The target was a bacterial protein containing a polymerase nucleotidyl transferase domain. Its site centred on a helix and neighbouring residues, a surface that mixed hydrophobic and charged side chains. The binder was a 90-residue helical minibinder.

Target sequence: MADDAVIKRLKAMNHQLNKDFGVSKIGIFGSYARGNYDKDSDLDVLIEFDRPVNLFEFSRLKTFLTNQLGIQVDLVTPGALKPLIKDKILKSVSYI

Starting binder sequence: SPPMTKGEIKLLASVARKALEAEGVPPEIFKGIEGPTNEDKKEALRRARAYLRYRRDHAAESEEERAALQNLIDDIERFLREIEAYERAQ

A model of the two together, with the target as the first chain:
Amino acid sequence: MADDAVIKRLKAMNHQLNKDFGVSKIGIFGSYARGNYDKDSDLDVLIEFDRPVNLFEFSRLKTFLTNQLGIQVDLVTPGALKPLIKDKILKSVSYI
Amino acid sequence: SPPMTKGEIKLLASVARKALEAEGVPPEIFKGIEGPTNEDKKEALRRARAYLRYRRDHAAESEEERAALQNLIDDIERFLREIEAYERAQ
């Protein structure tokens, strides 16, 4: 899971994501975090920002990551998660 | 800046739907936001804006909550303008 080529590319972009998009924290969850994924699986990414980010900036980040990683990215923030699901995800997320 | 593409509008509609869900907006309010036509999207966005304005004005209990609602309203208003700009460019 942590050494997958996709995850390695994401880790390599950490500085750029902070500089260009205000990303302060990145986590992987869902099928990729469990190592239970296939070629059609989305990459589930939990994102936190160190500044306010509007819907347009969020959409551009999703497009950027999808293009850079070559797979669909399901990008979420902690505030967008329903309370019950949030606790489950935060306990299972693999931060990078 | 150039108008959004059709694909970008589709993507932003999906992002907006999830943001409205996270804000607790009833799904009936934004039904059609990912509909096949731009008019479907605009009608859904207008309903969502009206709902959020009502909550901002009548139900919000803190300045933090009112600011969050206002930010989403502003994003929706900008999205409506972007869809109209796309239509003018066609």

Binder helix 1 lay across target L55, F56, F58, S59 and K62 and reached D74 and A80, while binder helix 3 met target L55 and F56. All structures and outcomes here were computed, and nothing was measured in a laboratory. Each variant was built on, and compared with, the best design so far, called the working design.

The first variant, L12->M, replaced a helix 1 leucine that packed against target L55 and F56. The working design was predicted to be much the better binder. The variant had no reliable placement on the target, so its contacts could not explain the loss.

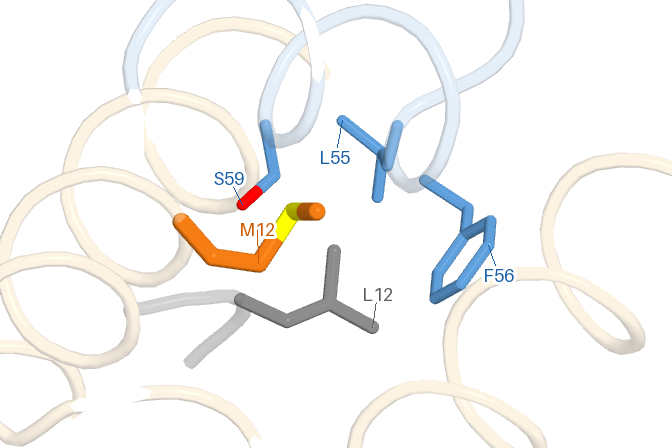
L12->M near target L55, F56 and S59, with the old side chain gray, the new one orange and target residues blue. Dashes in these pictures mark polar contacts in a single prediction; the text counts only contacts that most of the models share.

The next variant paired L12->V with R78->F in helix 3. Both original side chains touched target F56, and the leucine also touched L55. The predicted outcome was a large loss, with no dependable model of the complex. Valine may have been too short, or phenylalanine a poor substitute for the flexible arginine, but the two effects could not be separated.

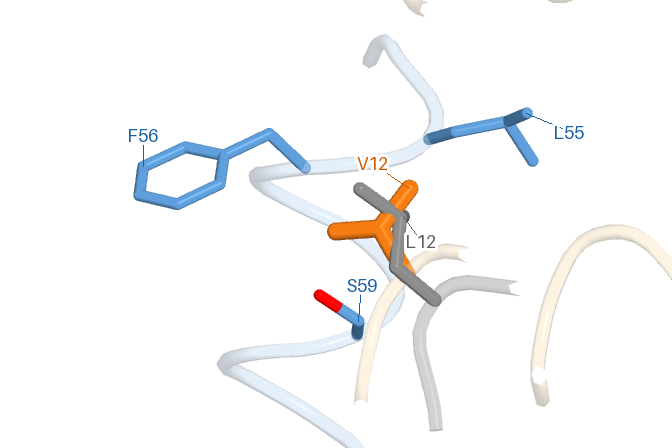
L12->V beside target L55, F56 and S59.

E82->R reversed the charge of a helix 3 residue resting against target F56. For predicted binding, the mutation was highly detrimental. The binder's position became uncertain, possibly because the new positive charge was repelled by nearby target R60.

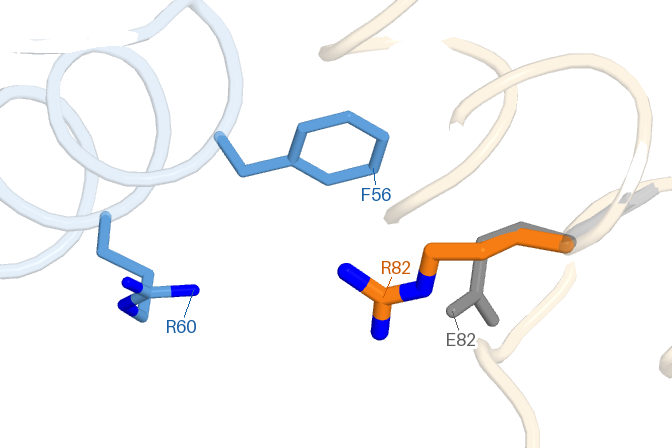
E82->R near target F56 and R60, with the variant overlaid on the earlier design's pose.

L72->E changed a helix 3 leucine that lay against target L55. The modelled complex seemed far more loosely bound, and no trustworthy arrangement emerged. A carboxylate is costly to shield from water, which may have made it a poor neighbour for the target's leucine.

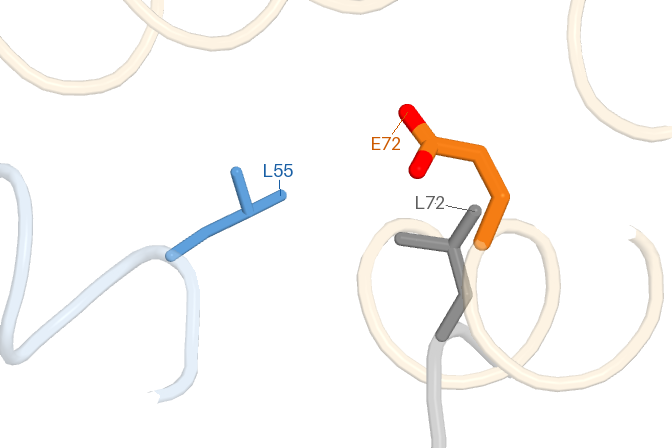
L72->E beside target L55.

R78->E and F79->R were made together in helix 3, where the arginine packed on target F56 and the phenylalanine only grazed it. The working design was expected to outperform this variant by a wide margin. No clear binding geometry was found. Reversing one charge while adding another may have disturbed the surroundings of target F56, though neither mutation could be blamed individually.

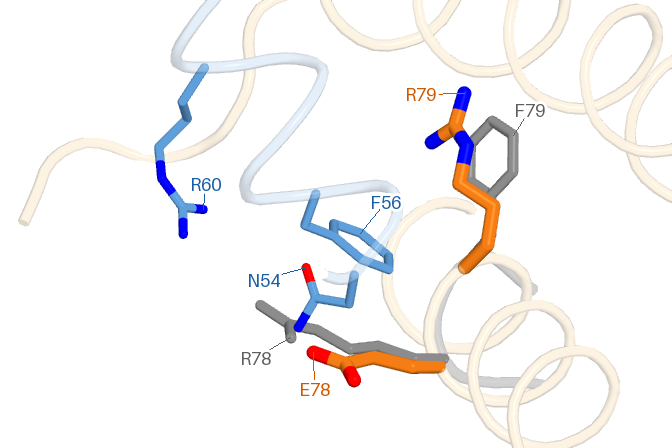
R78->E and F79->R near target N54, F56 and R60, overlaid on the earlier design's pose.

S14->E and A16->V both fell in helix 1. The serine had no steady contact with the target, and the alanine brushed target L55. The computed outcome was a gain, and the variant became the working design. Binder E14 now lightly touched target K62, while V16 still only brushed L55. Binder A19 gained packing on target L55 as binder L72 drew back from it. Charge complementarity or a small shift of the helix might have helped, but the credit belonged to the pair.

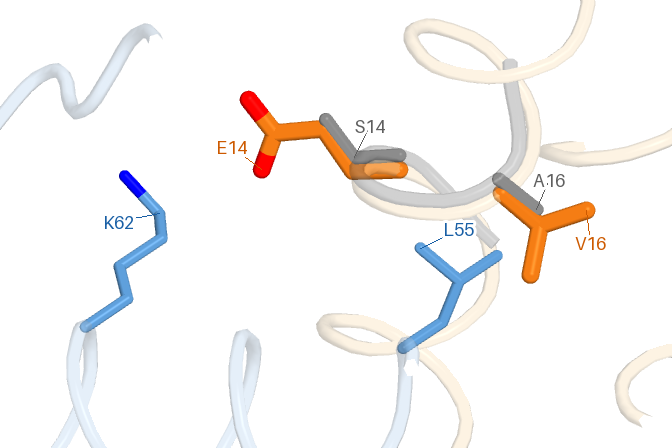
S14->E and A16->V with target L55 and K62.

L12->M was then made in this new background, where the leucine still packed on target L55 and F56. In terms of predicted binding it was neutral, and it was not kept. Methionine, similar in size and also hydrophobic, preserved both contacts. The contrast with its earlier large loss suggested that tolerance at this position depended on the rest of the binder.

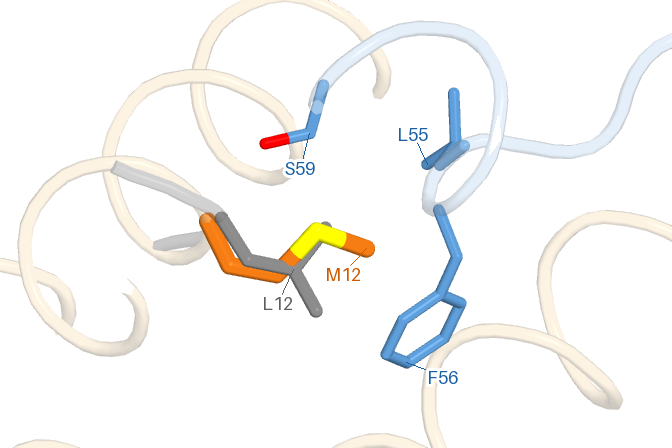
L12->M among target L55, F56 and S59.

E14->I and E82->Y replaced two binder glutamates, the first just reaching target K62 and the second lying against target F56. The complex was predicted to be much more loosely bound, and the binder could not be placed with confidence. Removing two negative charges near a basic stretch of the target was a plausible cause, though their shares were unknown.

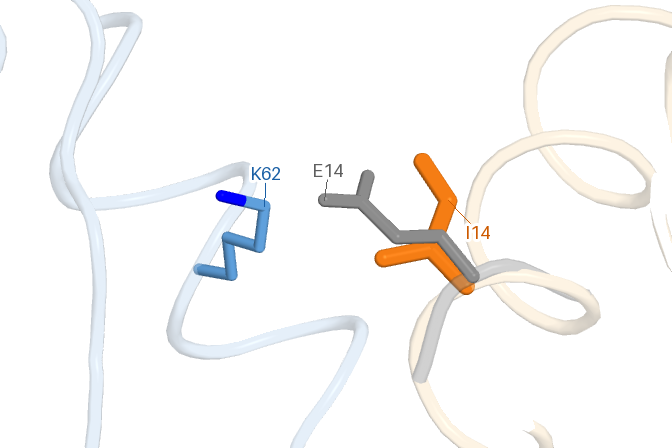
E14->I near target K62, overlaid on the earlier design's pose.

L72->M altered a binder leucine that by now only skimmed target L55. The working design was predicted to remain the better binder. Methionine made no steady target contact. Since glutamate had also fared badly here, leucine's branched hydrophobic shape may have mattered, perhaps for packing within the binder.

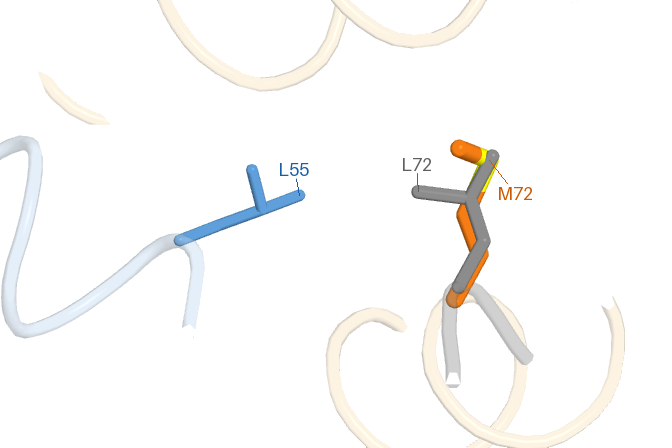
L72->M near target L55.

L11->T put a smaller, polar residue in place of a helix 1 leucine that packed on target K62. The predicted result was a gain, and the variant became the working design. Threonine kept that packing, and binder E14 formed a salt bridge with the same lysine. Binder L12 also gained packing and a backbone hydrogen bond with target S59. The smaller side chain probably let helix 1 settle closer, so that its neighbours made better contacts.

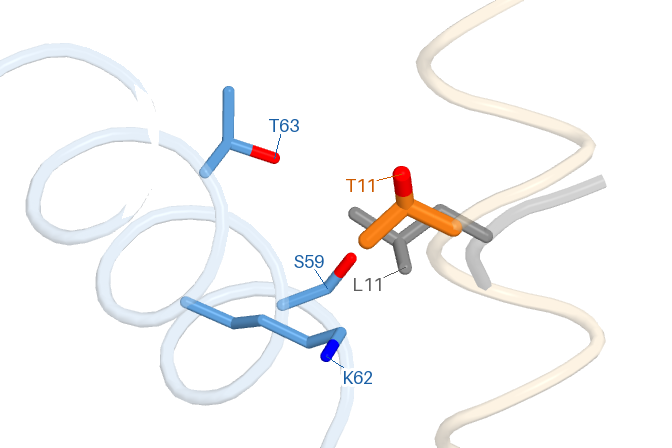
L11->T with target S59, K62 and T63.

E14->Y and F79->Y replaced the binder's salt-bridge partner for target K62 and the phenylalanine at the edge of target F56. For modelled binding, the pair was detrimental. Binder Y14 packed on target K62 and hydrogen-bonded to target D74, while Y79 still only grazed F56. However, the hydrogen bond from binder L12 to target S59 was lost, as was the salt bridge from binder K18 to target D74. The new contacts apparently did not repay those given up, although the tyrosines were not tested separately.

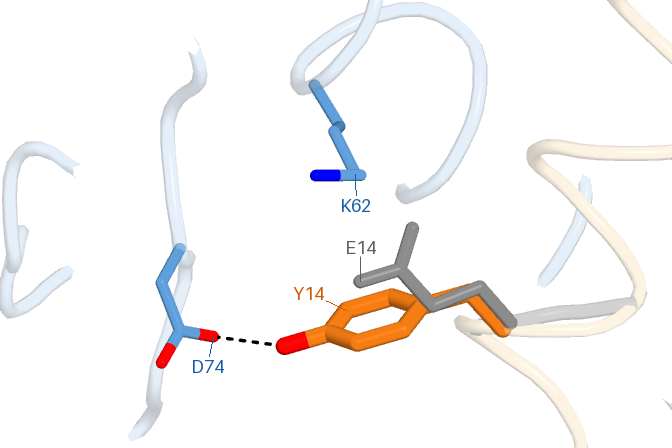
E14->Y with target K62 and D74.

M4->F changed a binder loop residue that made only a glancing contact with target F56. The modelled complex seemed more loosely bound. The new ring did pack on target F56, but binder E82 lost its own contact there. The added bulk may have displaced a more useful partner.

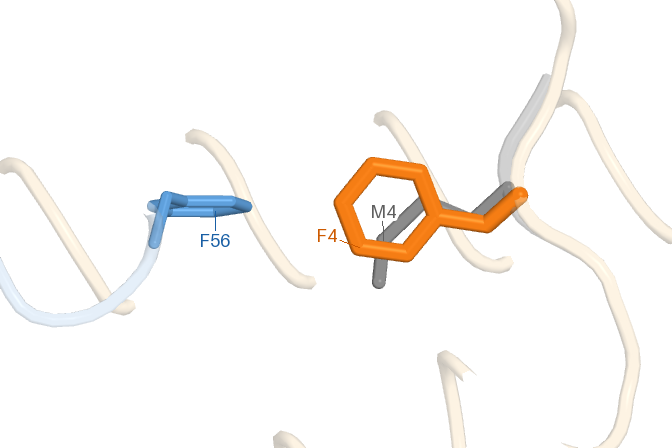
M4->F beside target F56.

D75->M replaced a helix 3 aspartate that packed on target L55 and hydrogen-bonded to its backbone. The working design was predicted to bind far better. Methionine packed on both target L55 and F56, but the hydrogen bond was gone. A backbone amide near the start of a helix often needs an outside acceptor, and greater hydrophobic contact probably could not compensate for leaving it unpaired.

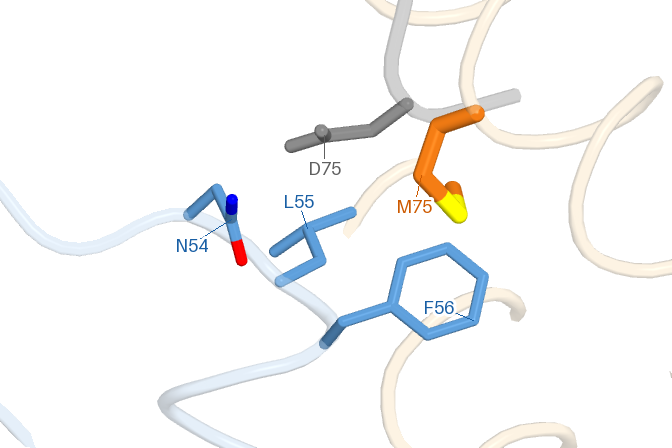
D75->M with target N54, L55 and F56.

A22->Q and F79->A were combined. Binder A22 sat against target A80, and binder F79 lightly touched target F56. The computed outcome was a loss. Glutamine kept the packing and added a hydrogen bond to the backbone of target G79, and the new alanine still grazed F56. Binder L12, however, lost contact with target L55. Either mutation could have shifted the helices enough to loosen this central packing.

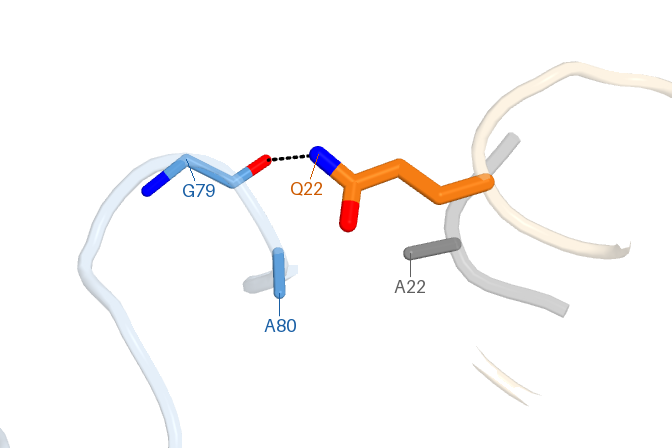
A22->Q with target G79 and A80.

K18->M and D75->E changed the binder's salt-bridge partner for target D74 and its hydrogen-bond partner for the backbone of target L55. The pair was neutral for predicted binding and was not carried forward. Binder M18 gave up the salt bridge and only brushed target L75 and V76. Binder E75 retained the hydrogen bond and packed on target N54 and L55. This supported the need for an acceptor at position 75 and suggested that the salt bridge was dispensable, unless opposing effects had cancelled.

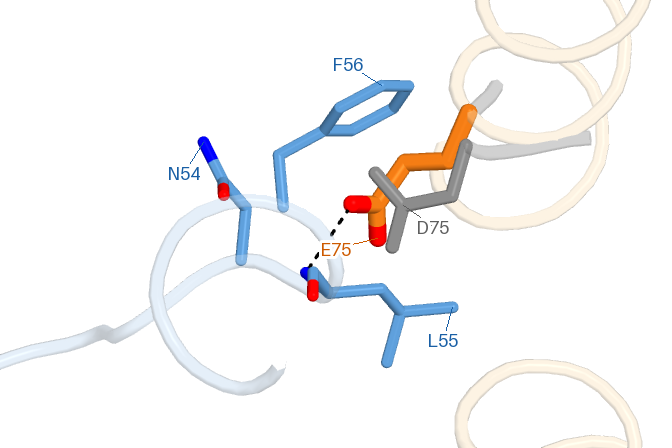
D75->E with target N54, L55 and F56.

L72->Q placed an uncharged polar residue where the binder's leucine skimmed target L55. The predicted complex seemed more loosely bound. Like methionine, glutamine made no steady target contact. All three replacements pointed to a preference for leucine, although its faint contact with the target hardly explained why.

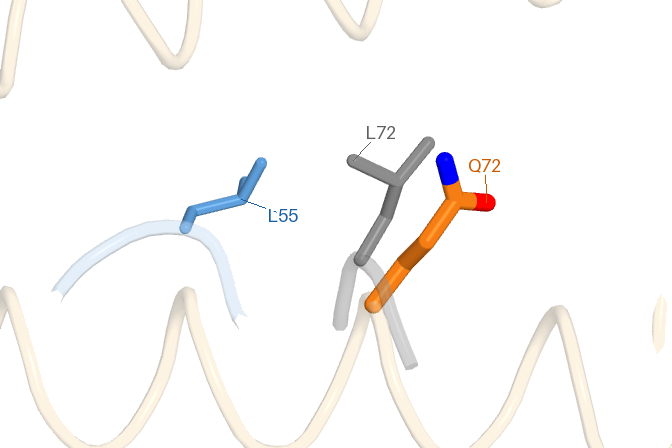
L72->Q near target L55.

F79->V changed, on its own, the binder phenylalanine at the margin of target F56. The working design was expected to be much the stronger binder. Valine packed on target F56, but binder L12 lost target L55, as it had in the variant containing F79->A. The large ring may have held the binder's helices in register, although this did not explain why the valine variant fared worse than the one with alanine.

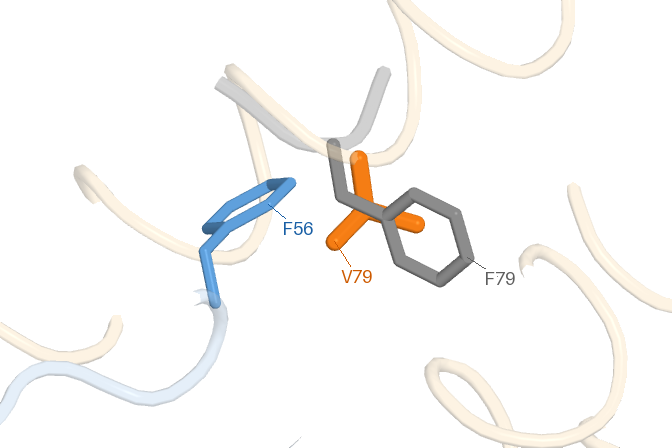
F79->V beside target F56.

The best design overall carried L11->T, S14->E and A16->V. It had a confidently modelled interface and was predicted to bind far better than the starting design.

Final binder sequence: SPPMTKGEIKTLAEVVRKALEAEGVPPEIFKGIEGPTNEDKKEALRRARAYLRYRRDHAAESEEERAALQNLIDDIERFLREIEAYERAQ

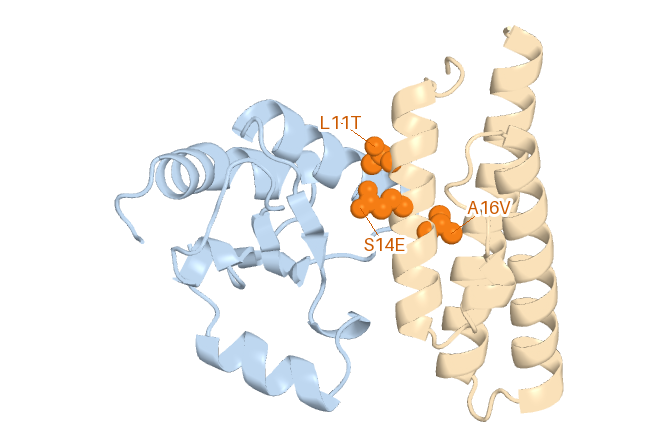
The final complex, with the target pale blue, the binder pale orange and side chains that differ from the start as orange spheres.

The predictions favored hydrophobic cover for target L55, F56 and F58, supplied by binder L12, V15 and A19, with R78 and E82 flanking F56 and A22 resting on target A80. They also favored precise polar partners: a carboxylate at binder position 75 for the backbone of target L55, and small T11 with acidic E14 beside target K62. The salt bridge from binder K18 to target D74 appeared less important.

The predictions argued against a purely hydrophobic residue at binder position 75, a positive charge at 82, an aromatic ring at 4, and replacing L72 or F79 despite their slight contact with the target. Added packing was not favored when it cost a backbone hydrogen bond or displaced an existing contact with target L55 or F56.